Interviewer: The target is odorant-binding protein 56g, from the melanogaster group.

Target sequence: MRATFALTLLLGCLSGILAQQANIDSSVSKELVTDCLKENGVTPQDLADLQSGKVKAEDAKDNVKCSSQCILVKSGFMDSTGKLLTDKIKSYYANSNFKDVIEKDLDRCSAVKGANACDTAFKILSCFQAAN

Starting minibinder: NPPPPPSLGIPIIIIQLIILYYIREYLEEKLRKAGGEERREIRRRLRRVERRIRRLERKLREEAAEEEEEEQEEQ

Designer: Nothing here is measured; every structure and every effect on binding is a model's prediction.

Interviewer: Should I expect leucine 17 to methionine to leave binding intact, or change it?

Designer: The prediction is a change, much for the worse. The binder's Leu17, in the first helix, has no lasting target contact, yet with methionine the model cannot place the binder reliably. The contacts don't explain this.

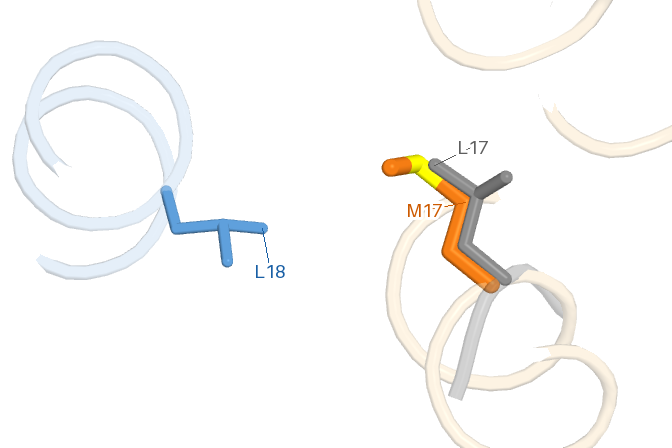
Leucine 17 to methionine near the target's Leu18, with the old side chain gray, the new one orange and target residues blue. Throughout, dashed lines are the polar contacts of just the one model drawn; the text follows the consensus of the predictions, so the two can differ.

Interviewer: Good or bad for binding: leucine 17 to glutamine?

Designer: Very bad, as predicted, and again the placement is uncertain. Both a greasy and a polar replacement fare poorly, so leucine's branched shape may support the binder's own structure.

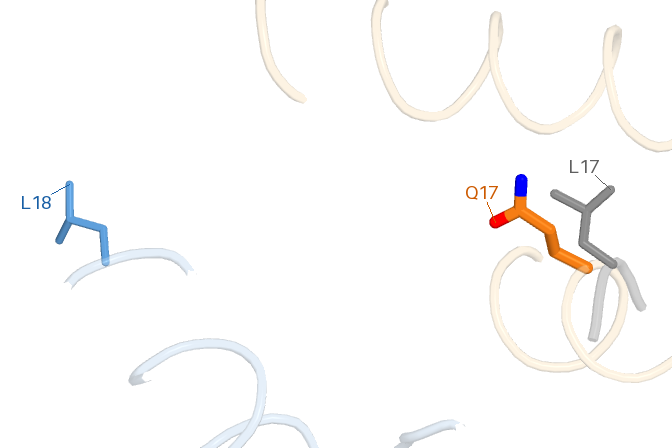
Leucine 17 to glutamine near the target's Leu18.

Interviewer: Is proline 3 to alanine, with leucine 8 to tryptophan, expected to enhance or reduce affinity?

Designer: To reduce it sharply, with no dependable complex. Both sit in the binder's opening loop. Pro3 has no steady contact, while Leu8 nestles against the target's Ile102, Asp105 and Leu106. Tryptophan may be too bulky there, but the swaps aren't separated.

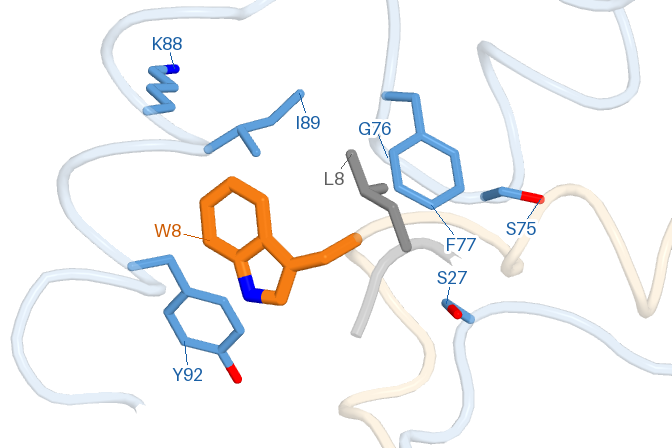
Leucine 8 to tryptophan, laid onto the earlier pose, with the target's Phe77, Ile89 and Tyr92.

Interviewer: Does lysine 59 to asparagine leave binding intact?

Designer: No, predicted binding is far worse. The binder's Lys59, in the second helix, hydrogen-bonds to the backbone of the target's Ala131. Asparagine may be too short to reach, though the variant's position is too uncertain to tell.

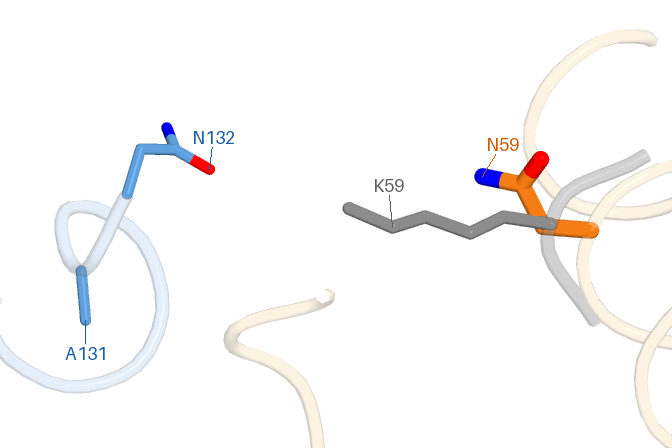
Lysine 59 to asparagine beside the target's Ala131 and Asn132.

Interviewer: Good or bad: glutamine 16 to lysine?

Designer: Very bad, the model says. Gln16, on the binder's first helix, lies against the target's Gln129 and Asn132 and hydrogen-bonds to the latter. Lysine yields no trustworthy arrangement, perhaps because it puts a charge where a neutral amide could both give and accept hydrogen bonds.

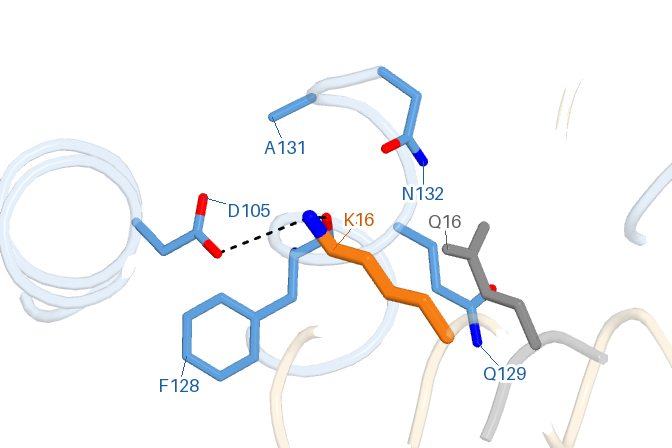
Glutamine 16 to lysine near the target's Phe128, Gln129 and Asn132.

Interviewer: Is isoleucine 12 to methionine, plus tyrosine 26 to histidine, enhancing or reducing?

Designer: Expected to be strongly reducing, with no settled binding mode. In the first helix, the binder's Ile12 meets the target's Phe128 and Gln129, and its Tyr26 covers the target's Pro44, Gln45 and Ala48. A floppier chain or a smaller ring could loosen either patch.

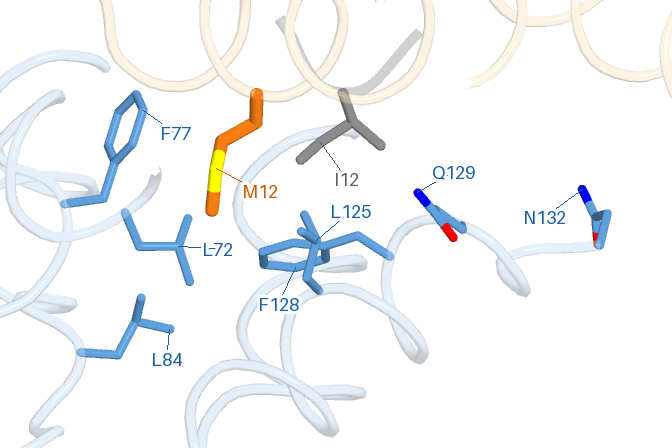
Isoleucine 12 to methionine near the target's Phe77, Leu125, Phe128 and Gln129.

Interviewer: Should I expect serine 7 to aspartate, with leucine 8 to isoleucine, to change binding?

Designer: Yes, the prediction is plainly worse. The binder's Ser7 touches the target's Phe98, whereas aspartate finds no steady partner. Ile8 leaves the Ile102 patch for the target's Ser75 and Gly76, and its backbone hydrogen-bonds to Tyr92.

The binder shifts and gains some contacts, but its Pro11 loses the target's Phe77, Ile12 loses Gln129, and Ile15 loses Val28. The rearranged loop seems to cost the helix some grip.

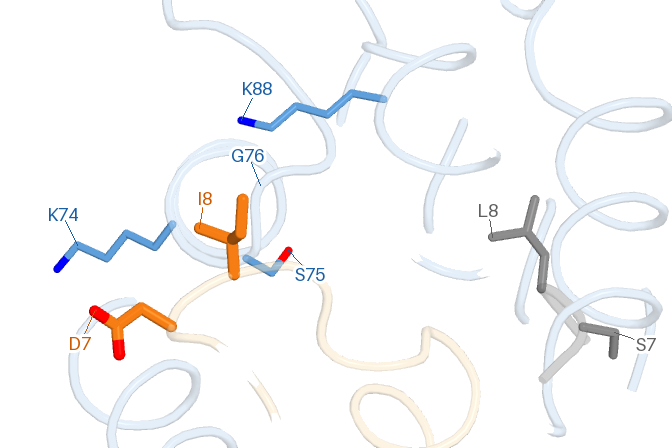
Serine 7 to aspartate and leucine 8 to isoleucine, with the old binder laid onto the new pose, near the target's Ser75 and Gly76.

Interviewer: Good or bad: serine 7 to methionine with glutamine 16 to histidine?

Designer: Very bad in the prediction, which offers no reliable pose. The swaps replace the small residue by the target's Phe98 and the amide bonded to its Asn132. Both replacements of Gln16 accompany large losses, suggesting the amide matters, though methionine could contribute here.

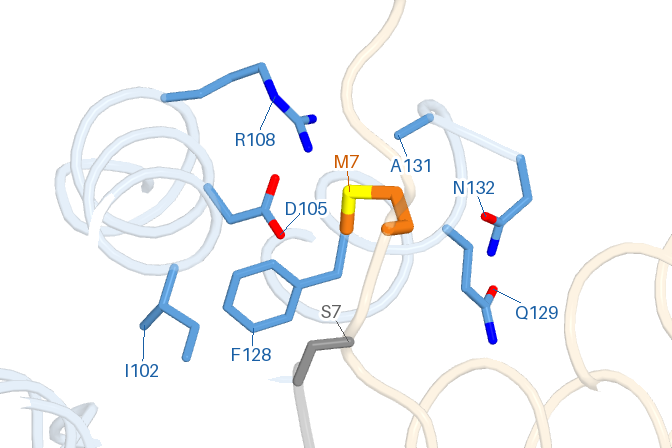
Serine 7 to methionine, laid onto the earlier pose, near the target's Ile102, Asp105 and Phe128.

Interviewer: Would leucine 20 to aspartate raise or lower affinity?

Designer: It is expected to lower it greatly, leaving the docking in doubt. The binder's Leu20 rests against the target's Gln51. Aspartate is short, charged and poor at forming helices, so it may weaken both that contact and the first helix.

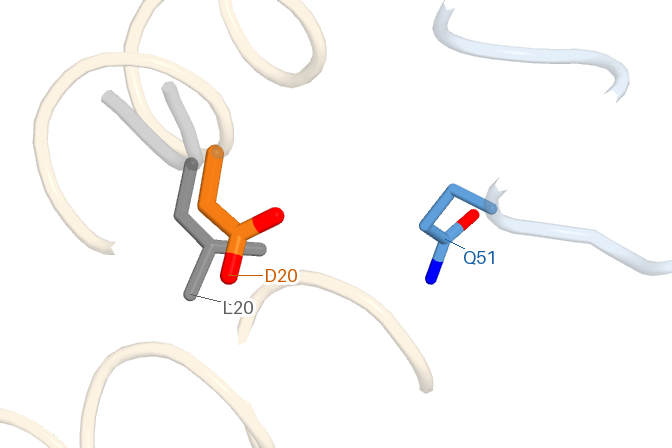
Leucine 20 to aspartate beside the target's Gln51.

Interviewer: Should I expect arginine 52 to lysine to leave binding intact, or change it?

Designer: Expect a change for the better. Both side chains, from the binder's second helix, hydrogen-bond to the backbone of the target's Asn132. The pose shifts, and the binder's Pro6 gains the target's Val101. Slimmer lysine may allow better seating while keeping the charge. This becomes the running best.

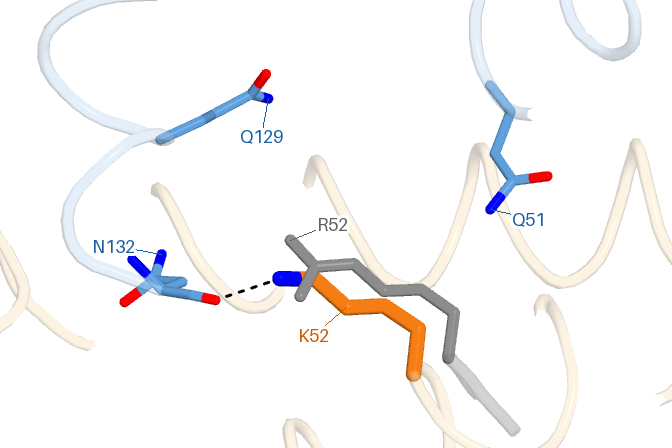
Arginine 52 to lysine near the target's Gln51, Gln129 and Asn132.

Interviewer: Good or bad: tyrosine 26 to alanine with arginine 61 to proline?

Designer: Predicted to be much worse than the running best, with no clear placement. Alanine removes the ring over the target's Pro44, Gln45 and Ala48. The binder's Arg61 has no stable contact, but proline lacks the backbone hydrogen the second helix needs. Either swap could be responsible.

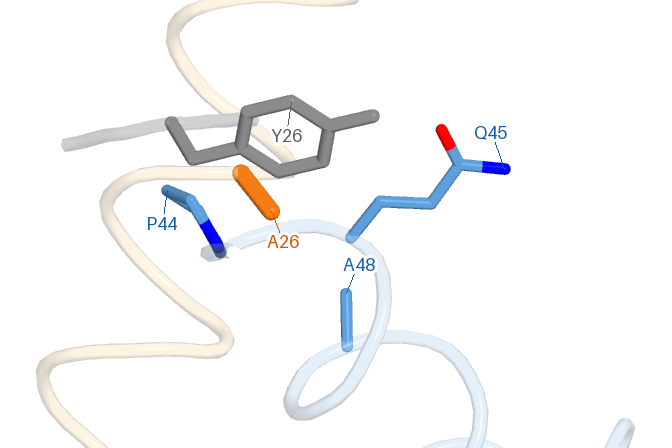
Tyrosine 26 to alanine, laid onto the earlier pose, beside the target's Pro44, Gln45 and Ala48.

Interviewer: Is serine 7 to proline, with proline 11 to isoleucine, enhancing or reducing?

Designer: Expected to be neither. The binder's Ser7 now only grazes the target, around Ile102 and Asp105, while proline settles against Phe98. In the first helix, Ile11 keeps the target's Phe77 but trades Tyr93 for Val28.

As the pose shifts, the binder's Pro5 and Pro6 pick up the target's Tyr93, while Pro6 loses Val101 and Leu8 exchanges Ile102 and Asp105 for Phe77. Gains and losses apparently cancel, and neither swap is kept.

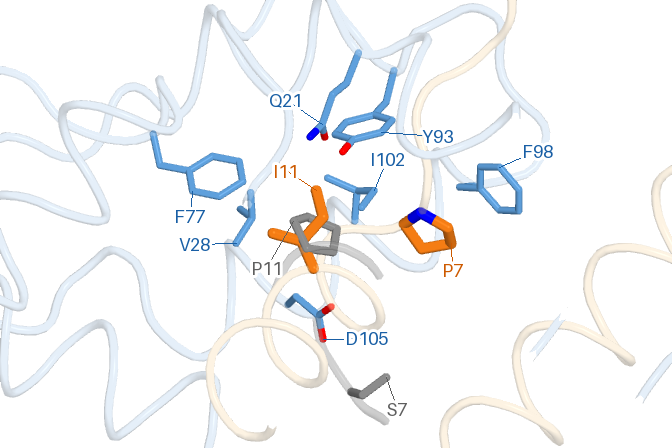
Serine 7 to proline and proline 11 to isoleucine near the target's Val28, Phe77, Tyr93 and Phe98.

Interviewer: Does isoleucine 15 to leucine leave binding intact?

Designer: No, modelled binding is plainly worse. The binder's Ile15, in the first helix, contacts the target's Val28 and Ile71; leucine keeps Ile71 but exchanges Val28 for Val33 and Leu125.

Elsewhere the binder's Ile19 gains the target's Leu47, but Pro6 loses Val101, Leu56 loses Asn132, and Leu8 loses its backbone bond to Asp105. Moving a branch point may be enough to disturb distant contacts.

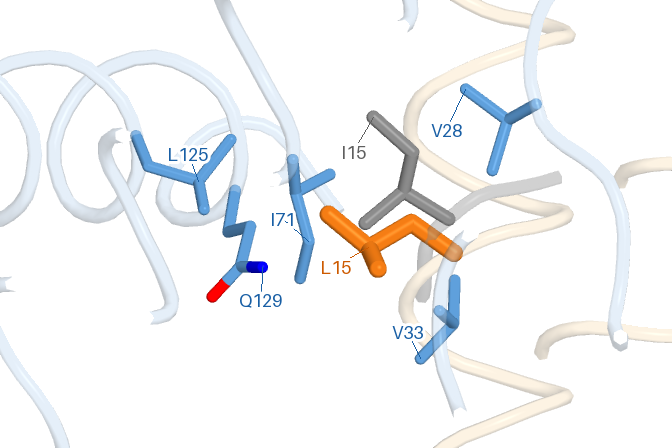
Isoleucine 15 to leucine among the target's Val28, Val33, Ile71 and Leu125.

Interviewer: Good or bad: isoleucine 14 to lysine with arginine 45 to isoleucine?

Designer: Good, by prediction. In the binder's first helix, Ile14 touches the target's Leu11 and Val28; lysine keeps Val28, probably through its hydrocarbon stem. In the second, Arg45 gives up a salt bridge to the target's Asp49, and isoleucine leans on Ser52.

The binder shifts, its Tyr26 and Lys30 hydrogen-bonding to the target's Gln45, and its Arg55 to the Asn132 backbone. That may outweigh losing contacts with the target's Val101, Asp105 and Ala48. Neither swap can be credited alone; both join Lys52 in the running best.

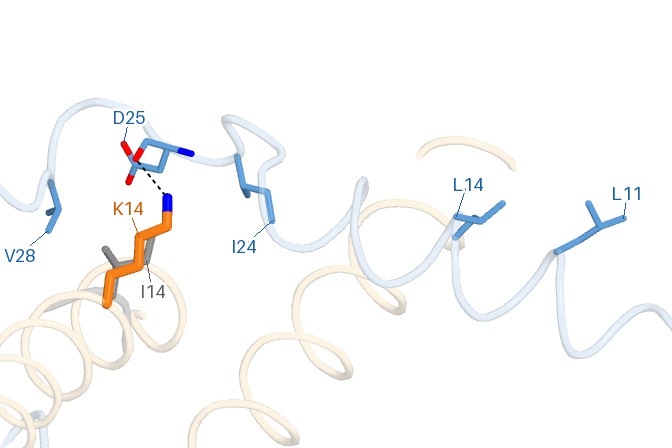
Isoleucine 14 to lysine near the target's Leu11, Asp25 and Val28.

Interviewer: Is arginine 61 to alanine expected to enhance or reduce affinity?

Designer: Neither, and it isn't kept. Neither residue holds a contact with the target, and alanine suits helices. So the binder's Arg61 looks dispensable, and the earlier loss more likely comes from proline or the missing ring at 26.

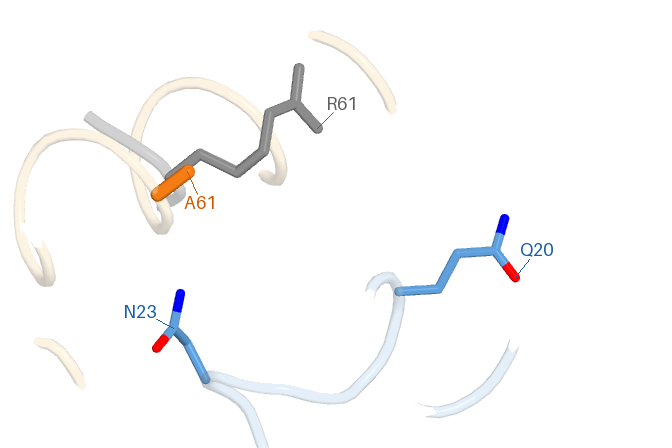
Arginine 61 to alanine near the target's Gln20 and Asn23.

Interviewer: Should I expect proline 4 to glutamate, with tyrosine 26 to histidine, to change binding?

Designer: Predicted binding stays about the same, so neither is kept. The binder's Pro4 has no steady contact, and glutamate merely brushes the target's Asn95 and Ser96. Histidine, like tyrosine, covers the target's Pro44 and Gln45 and hydrogen-bonds to Gln45, although the binder's Ile15 loses the target's Val28.

That casts suspicion on methionine 12 in the earlier step containing this histidine, though the surrounding design differs.

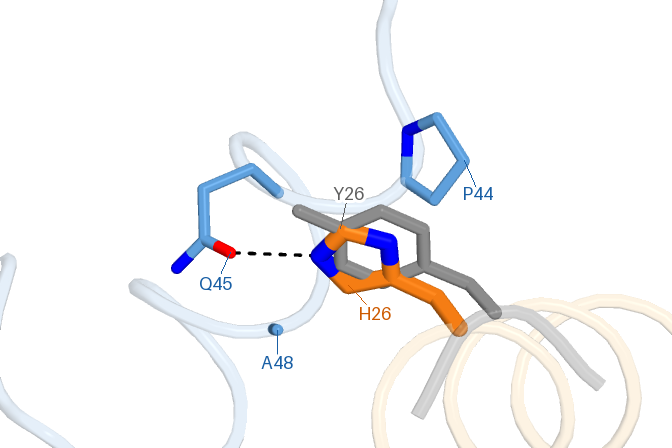
Tyrosine 26 to histidine beside the target's Pro44, Gln45 and Ala48.

Interviewer: Which design comes out best overall?

Designer: The one carrying arginine 52 to lysine, isoleucine 14 to lysine and arginine 45 to isoleucine. Its predicted binding is far better than the start's, and its interface is modelled with confidence.

Final sequence: NPPPPPSLGIPIIKIQLIILYYIREYLEEKLRKAGGEERREIRRILRRVERKIRRLERKLREEAAEEEEEEQEEQ

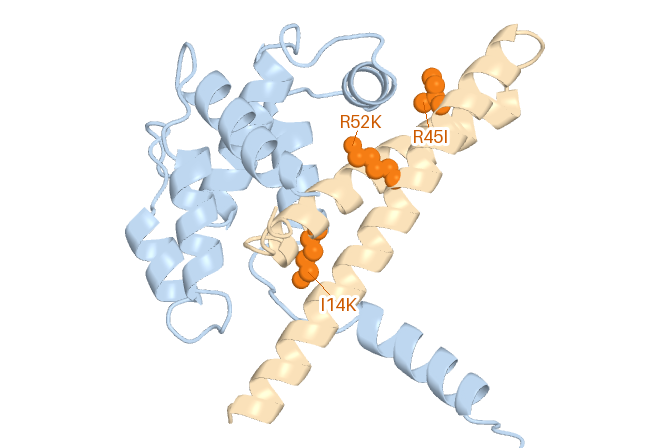
The whole final complex, with the target pale blue, the binder pale orange and the changed side chains as orange spheres.

Interviewer: What does this target want from a binder?

Designer: The predictions favor a largely hydrophobic first helix. The binder's Pro11 meets the target's Phe77, Ile12 meets Phe128, and Ile15 meets Val28 and Ile71. Further along, its Ile18, Ile19, Leu20, Tyr22 and Ile23 cover the target's Val33, Leu37, Leu47 and Gln51. In the loop, they favor leucine at 8, against the target's Ile102 and Phe128.

Around that core, they favor glutamine at binder position 16, a hydrogen-bonding ring at 26 facing the target's Gln45, and long, positive side chains at 52, 55 and 59 near the target's C-terminus. Lys14 and Ile45 are favored as a pair.

They argue against replacing the binder's Leu17, despite its lack of contacts, and against lysine at 16, aspartate at 20, asparagine at 59 and even leucine at 15. Tryptophan at 8, methionine at 12 and proline at 61 are suspect, though each appears only alongside another swap.